Target, 6-carboxy-5,6,7,8-tetrahydropterin synthase from Actinomycetes: MSGAYQIGKRFNFEAAHWLSGLPDGHKCGRLHGHSYAVEVLLAAAELTGPGFVVDFGELAPLKEHLDECYDHQLLNEVLDVEPTSENLAKLVFDWCGTHIPLPEGVVITAVRVSETATTWAEYRPATVETHTSVAEVIS

Starting binder, a 117-residue nanobody (VHH): QLQLVESGGGLVQAGGSLRLSCTASGSVLMQGWFRQGPGKEREFVAYIRVKGGRTYYADSVKGRFTISRDNAKNTLYLQMNSLKSEDTAVYYCAALYLEGGSLYVVWGKGTRVTVSS

Predicted complex (target, then binder):
Amino acid sequence: MSGAYQIGKRFNFEAAHWLSGLPDGHKCGRLHGHSYAVEVLLAAAELTGPGFVVDFGELAPLKEHLDECYDHQLLNEVLDVEPTSENLAKLVFDWCGTHIPLPEGVVITAVRVSETATTWAEYRPATVETHTSVAEVIS
Amino acid sequence: QLQLVESGGGLVQAGGSLRLSCTASGSVLMQGWFRQGPGKEREFVAYIRVKGGRTYYADSVKGRFTISRDNAKNTLYLQMNSLKSEDTAVYYCAALYLEGGSLYVVWGKGTRVTVSS
Repeated sequence: MSGAYQIGKRFNFEAAHWLSGLPDGHKCGRLHGHSYAVEVLLAAAELTGPGFVVDFGELAPLKEHLDECYDHQLLNEVLDVEPTSENLAKLVFDWCGTHIPLPEGVVITAVRVSETATTWAEYRPATVETHTSVAEVIS
Repeated sequence: QLQLVESGGGLVQAGGSLRLSCTASGSVLMQGWFRQGPGKEREFVAYIRVKGGRTYYADSVKGRFTISRDNAKNTLYLQMNSLKSEDTAVYYCAALYLEGGSLYVVWGKGTRVTVSS
């Protein structure tokens, strides 16, 4: 493979959360809100149609999902995991894999979630090798 | 600055009812109730997502409490029925709102509910 094309689309929603397990008095332990940015990265080795990885309109189900299930929510009450940007990135990645029909040869490579303009968390699936672990992938 | 004003707290006998109100001084994205009992940490009670009107409840109050909102008046209500002594707490209204492109959480001062046995 001589190269691959990558595209990304960003979505936004506003929600509130708190994080548990922090030292007493920590700012993130109190209820607070963020304008979240969610970015989905997709790749393909070959382009189709007029030269696309995929028509961005194919991602509309994700916008609808975020608008219905995340936007204007208390994330602690609607999610089954601690509502960190890392966990949100994985949840959105997994959701896209089961709900967004993509053409053959097109894959979602990562999801990024940002709570601020200057920080982000990214979920990227681990390699499929039999001895690969989270520690080996992230170290 | 958006403000929240609670009212409706008081003393009530176990099994009784109270209705709390919380008026916001402007538009909010979500509005809800939290409570803090004596010697306890603050806990979630219920909230309403203003867009669409969907409601959410803590398990401990499901079936006994009903949250509602008059959107024209920016006023949130909590109808509390079948009150128990463990419902004794200061009840705080909270809201998420957008102002000048920035997102904020605001709290009311709280209204005290005491359930006597």

The site on the target had two parts. One comprised strand residues E14–A16 and H32–S35, with loop residues W18 and L31. The other was the D71–L74 loop, flanked by helix residues D67, E68, E77 and V78. Numbering is sequential along each chain and follows no antibody scheme.

All structures and outcomes here were computed, not measured. Each variant was made from, and compared with, the best design so far, called the baseline.

## L103M

Binder L103 lay against target E14, G33 and H34. The predicted affinity of variant L103M was similar to that of the starting design, which remained the baseline. Methionine kept these contacts and also reached target S35. A flexible, nonpolar side chain of about leucine's size apparently suited this strand surface, though the extra reach brought no clear gain.

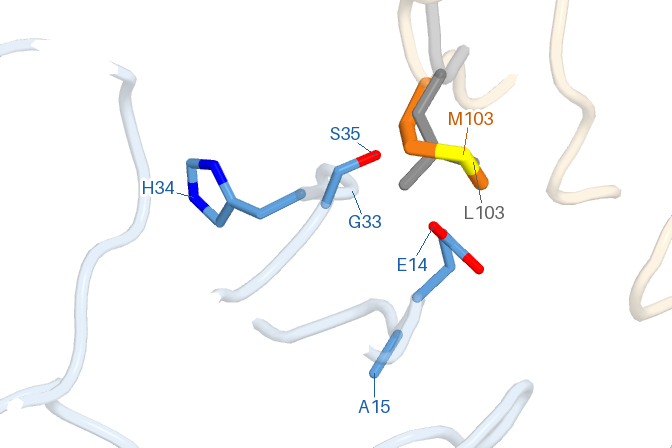
L103M beside target E14, G33, H34 and S35, with the old side chain gray, the new one orange and target residues blue. Only one of the repeated predictions is pictured each time, with dashes for its possible hydrogen bonds; some don't hold up in repeat predictions, and the text doesn't count them.

## L29N and Q31M

Binder L29 rested on target H72, while binder Q31 had no consistent partner. The L29N and Q31M substitutions were predicted to reduce affinity sharply. The variant could not be placed reliably on the target. A polar asparagine may have covered the histidine ring poorly, but the two mutations were not tested separately.

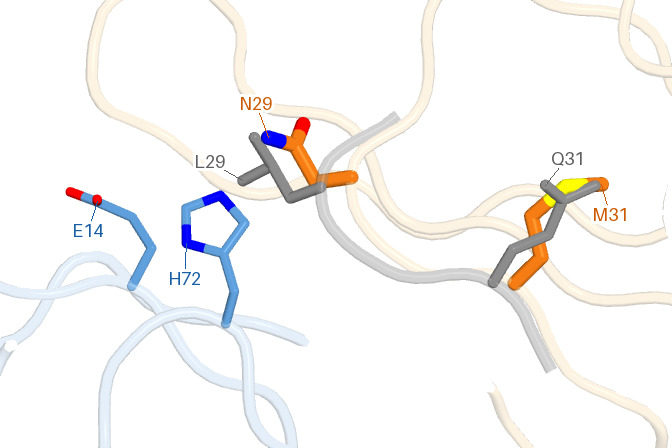
L29N and Q31M, shown with target E14 and H72.

## M30Y and L103F

Binder M30 packed against target Q73 and L74, and binder L103 against target E14, G33 and H34. With M30Y and L103F present, the binder's hold was expected to loosen greatly. No trustworthy binding arrangement emerged. Both mutations introduced rigid aromatic rings, and either could have been too bulky for its place.

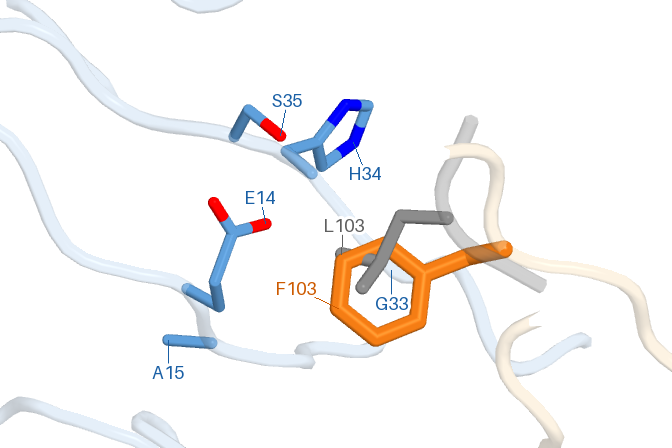
L103F next to target E14, A15 and G33–S35.

## L29D and L96I

Binder L29 touched target H72, and binder L96 covered target A15 and A16. In the predictions, L29D with L96I appeared to compromise binding severely. The resulting complex was too uncertain to show contacts. Aspartate may have been unwelcome at a site already rich in acidic residues, or isoleucine, which branches next to the backbone, may have fitted the alanines poorly.

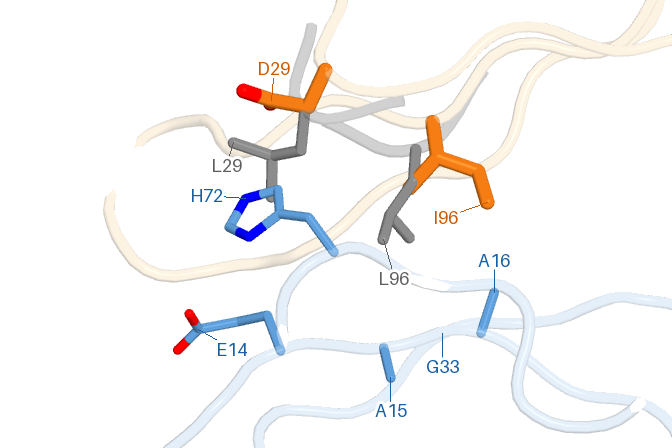
L96I and L29D among target E14–A16, G33 and H72.

## M30S

This mutation replaced only binder M30, the neighbour of target Q73 and L74. Variant M30S had far lower predicted affinity than the baseline. Its position on the target was unresolved. Small, polar serine probably could not supply the nonpolar packing that methionine had offered the loop.

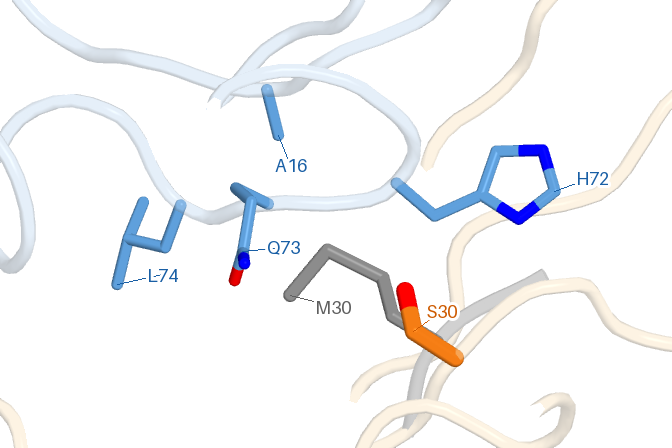
M30S laid onto the baseline's pose, with target A16 and H72–L74.

## R49P and V105L

Binder R49 hydrogen-bonded to the backbone of target D67, E68 and D71 and leaned on H72, while binder V105 contacted target L31 and H32. The R49P and V105L substitutions greatly reduced the computed affinity.

P49 kept only the H72 contact, L105 touched only L31, and the binder shifted. Binder M30 moved from target Q73 and L74 to A15 and H72, binder Y47 lost its hydrogen bond to target Q73, and binder F44 picked up target W18. Proline cannot donate hydrogen bonds, so losing the arginine's anchorage was the likelier cause, though this pair did not isolate it.

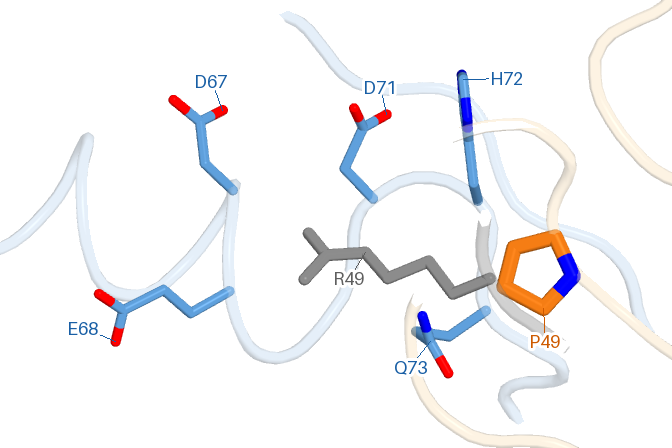
R49P facing target D67, E68 and D71–Q73.

## L29H and Y56S

Binder L29 sat against target H72, and binder Y56 hydrogen-bonded to target Q73 while packing against Q73 and V78. Once L29H and Y56S were in place, the modelled grip on the target became much looser. No dependable complex was obtained. Serine was probably too short to span the gap that tyrosine had filled, and the more polar histidine may have added to the loss.

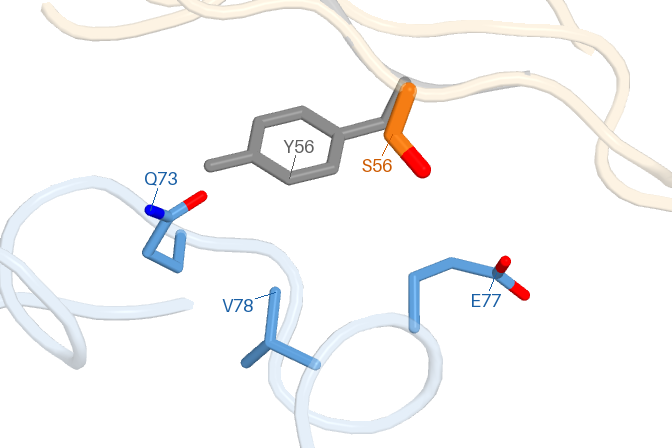
Y56S superimposed on the baseline's pose, near target Q73, E77 and V78.

## L96T and L103Q

Both binder leucines lay on the target's strands, L96 on A15 and A16 and L103 on E14, G33 and H34. As modelled, L96T with L103Q seemed to impair binding badly. The binder's orientation was left uncertain. Burying polar groups is costly unless they find hydrogen-bond partners, which may explain why this pair could not stand in for the leucines.

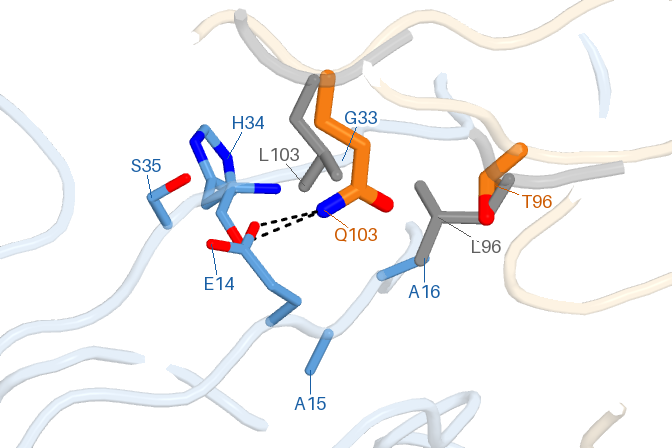
L103Q and L96T with target E14–A16 and G33–S35.

## L29I and R49L

Binder L29 and R49 both touched target H72, and R49 also bonded to the backbone of target D67, E68 and D71. Predicted affinity for the variant carrying L29I and R49L fell far below the baseline's. There was no reliable structure to inspect. A leucine side chain cannot make the arginine's hydrogen bonds, a plausible cause, although the changed branching at position 29 could also have mattered.

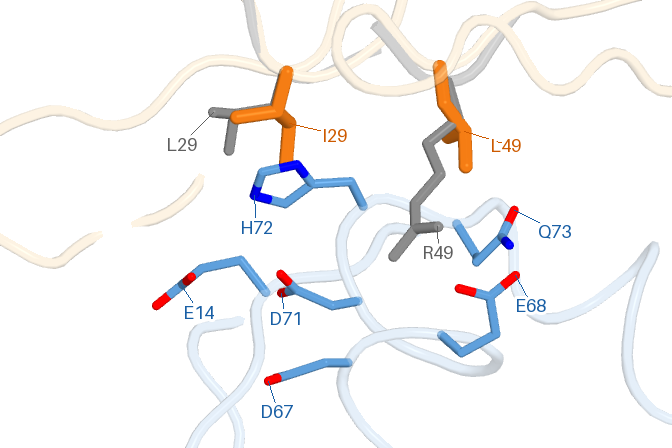
R49L and L29I overlaid on the baseline's pose, with target D67, E68, D71 and H72.

## K51L

Binder K51 formed a salt bridge with target D71. The K51L substitution was predicted to cut affinity steeply. The variant found no well-defined placement. Since this was the only mutation, the result suggested that a positive charge facing the acidic edge of the site was worth much more than added nonpolar surface.

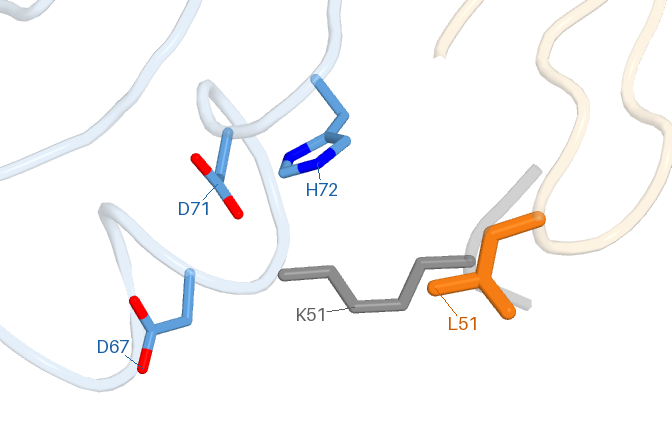
K51L opposite target D67, D71 and H72.

## Y47H and R49K

Binder Y47 packed against target Q73, L74 and E77, with hydrogen bonds to Q73 and the L74 backbone. Binder R49 held the backbone of target D67, E68 and D71. With Y47H and R49K present, the hold was expected to loosen, though less drastically than with K51L.

H47 kept both hydrogen bonds but packed only against L74. K49 still bonded to D67 and D71 and lay against D71, H72 and Q73, but missed E68. Binder M30 also lost touch with target Q73. The replacements seemed to preserve the basic chemistry while covering the site less completely, as might follow from a smaller ring and an amine in place of arginine's broad guanidinium group.

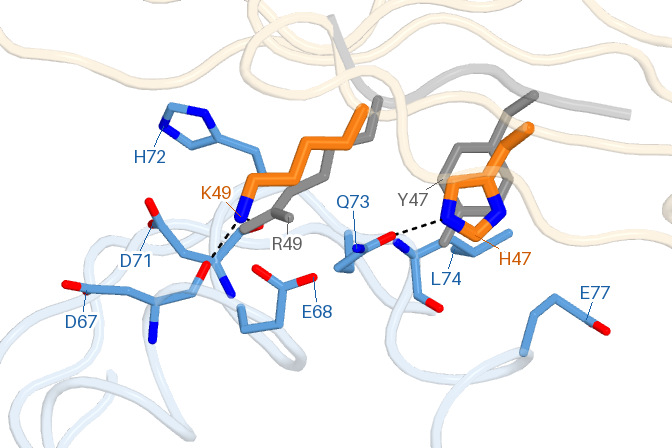
R49K and Y47H along target D67, E68, D71–L74 and E77.

## L29I and L96Y

Binder L29 contacted target H72, and binder L96 met target A15 and A16. In the calculations, L29I with L96Y appeared to weaken binding greatly. No credible docking resulted. Tyrosine may have been too large for the space over the alanines, but L29I was never tried alone, so the loss could not be assigned to either.

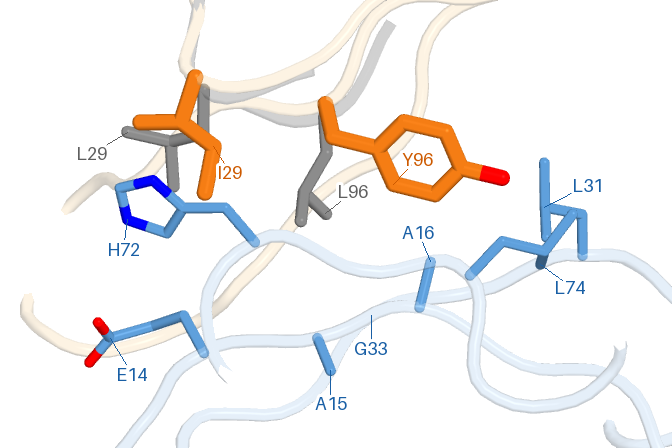
L96Y and L29I placed on the baseline's pose, with target A15, A16, L31 and H72.

## Y56R and V105L

Binder Y56 hydrogen-bonded to target Q73 and touched V78, while binder V105 rested on target L31 and H32. The variant with Y56R and V105L had higher predicted affinity and became the baseline, so both mutations were carried forward.

R56 traded the tyrosine's contacts for packing against target E77. L105 kept the valine's partners, and binder L96 lost contact with target A16. Arginine may have benefited from the nearby negative charge, although no salt bridge was seen, and leucine may have filled its space more fully. The contacts alone did not show which mutation helped.

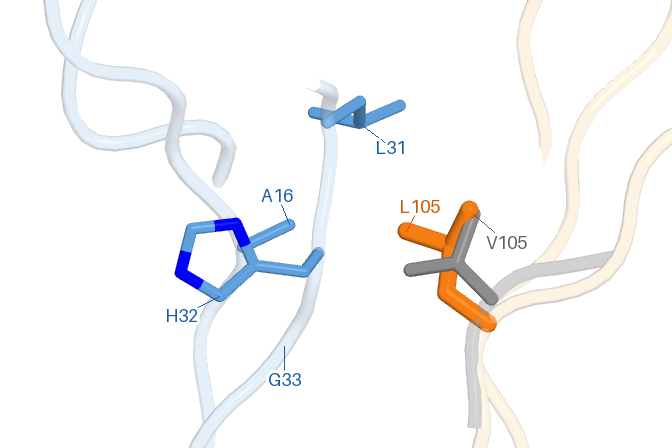
V105L beside target A16 and L31–G33.

## R56S

Binder R56 lay against target E77 in the new baseline. The R56S substitution lowered the computed affinity by a wide margin. The binding mode could no longer be determined. Both tyrosine and arginine had supported a complex here, whereas neither serine variant did, suggesting that the position needed enough length to reach the helix at target E77 and V78.

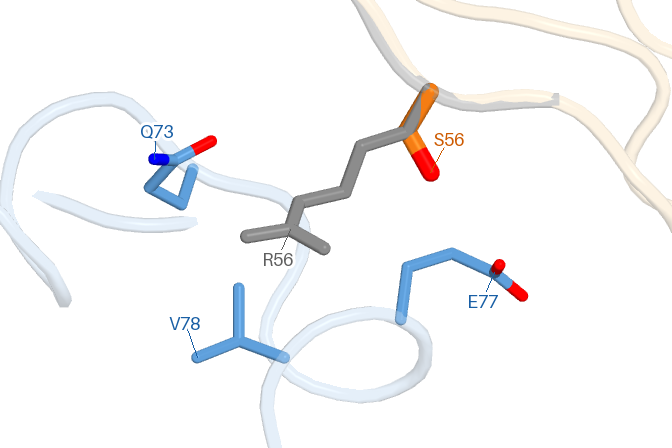
R56S laid over the baseline's pose, with target Q73, E77 and V78.

## L29Q

Binder L29, packed against target H72, was now mutated on its own. With L29Q present, the binder's hold was predicted to slacken greatly. The model gave no firm placement. This isolated position 29 as sensitive, probably because a polar amide could not replace leucine's packing on the histidine ring. It also made that position a plausible contributor to the earlier losses in pairs that changed it.

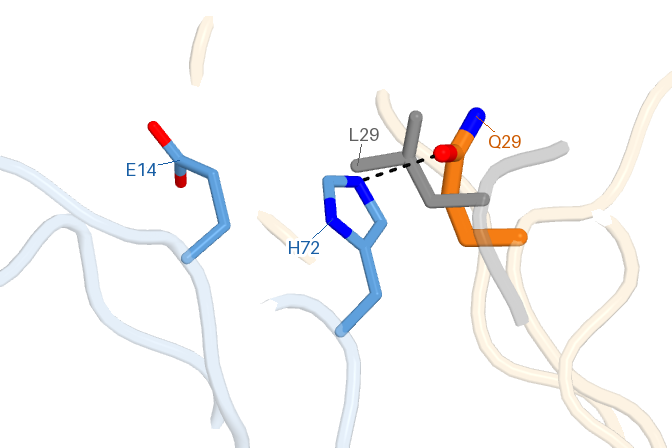
L29Q near target E14 and H72.

## R49Y

Binder R49 donated hydrogen bonds to the backbone of target D67, E68 and D71 and touched H72. By the predictions, R49Y appeared to compromise binding heavily. No convincing complex formed. Tyrosine's single hydroxyl probably could not bridge several backbone carbonyls. That reading fitted the other variants here, among which the one with lysine, also a charged donor, had lost least.

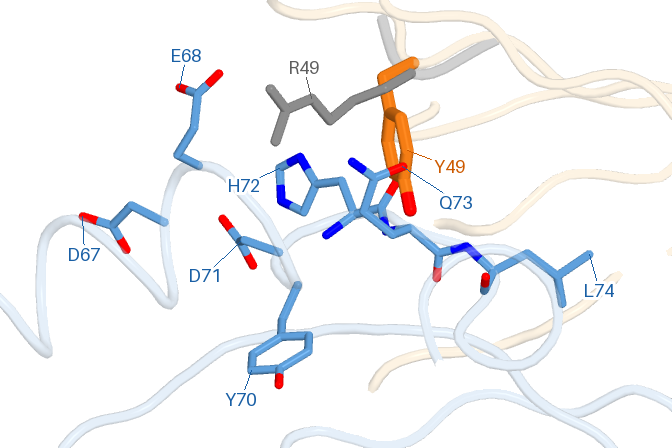
R49Y set onto the baseline's pose, among target D67, E68 and Y70–L74.

## A94V

Binder A94 only grazed target L31. Variant A94V had higher predicted affinity than the baseline, and the mutation was kept. Valine packed properly against L31, joining binder F34, L105 and W107 around it. Its two extra carbons probably filled a small gap in this hydrophobic cluster.

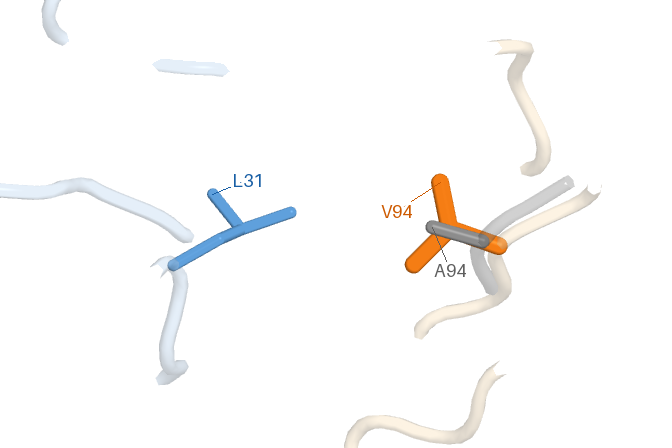
A94V next to target L31.

## The final design

The best design overall carried Y56R, A94V and V105L: QLQLVESGGGLVQAGGSLRLSCTASGSVLMQGWFRQGPGKEREFVAYIRVKGGRTRYADSVKGRFTISRDNAKNTLYLQMNSLKSEDTAVYYCVALYLEGGSLYLVWGKGTRVTVSS

It was predicted to bind better than the starting design, and its interface was modelled with confidence. In that model, the unmutated binder R54 also made a salt bridge with target E68 and hydrogen-bonded to its backbone, and binder R56 reached target V78 as well as E77.

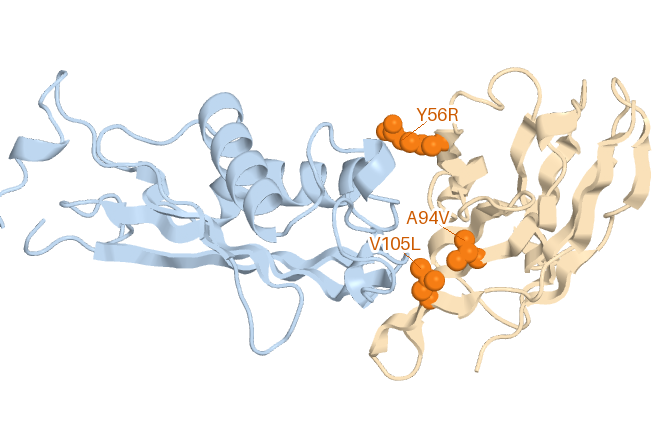
The final complex, with the target pale blue, the binder pale orange and the side chains changed by Y56R, A94V and V105L as orange spheres.

## What the target wanted from a binder

On the strand side, the predictions favored closely fitted nonpolar side chains. Binder F34, V94, L105 and W107 surrounded target L31, and modestly enlarging a residue that fell just short gave the only gain traceable to one mutation. Leucine suited binder position 96, and leucine or methionine suited 103. Aromatic or polar replacements at those two positions fared poorly, though they were tested only in pairs.

Along the target's H72–L74 loop, the predictions favored keeping binder L29 and M30 for packing and Y47 for both packing and hydrogen bonds. At the acidic flanks they favored long, positively charged side chains: binder R49 for the backbone of target D67, E68 and D71, binder K51 for the D71 salt bridge, and binder R56 beside target E77, where tyrosine also served. The clearest things to avoid were polar residues at binder positions 29 and 30, a short side chain at 56, loss of the charge at 51, and replacement of the arginine at 49.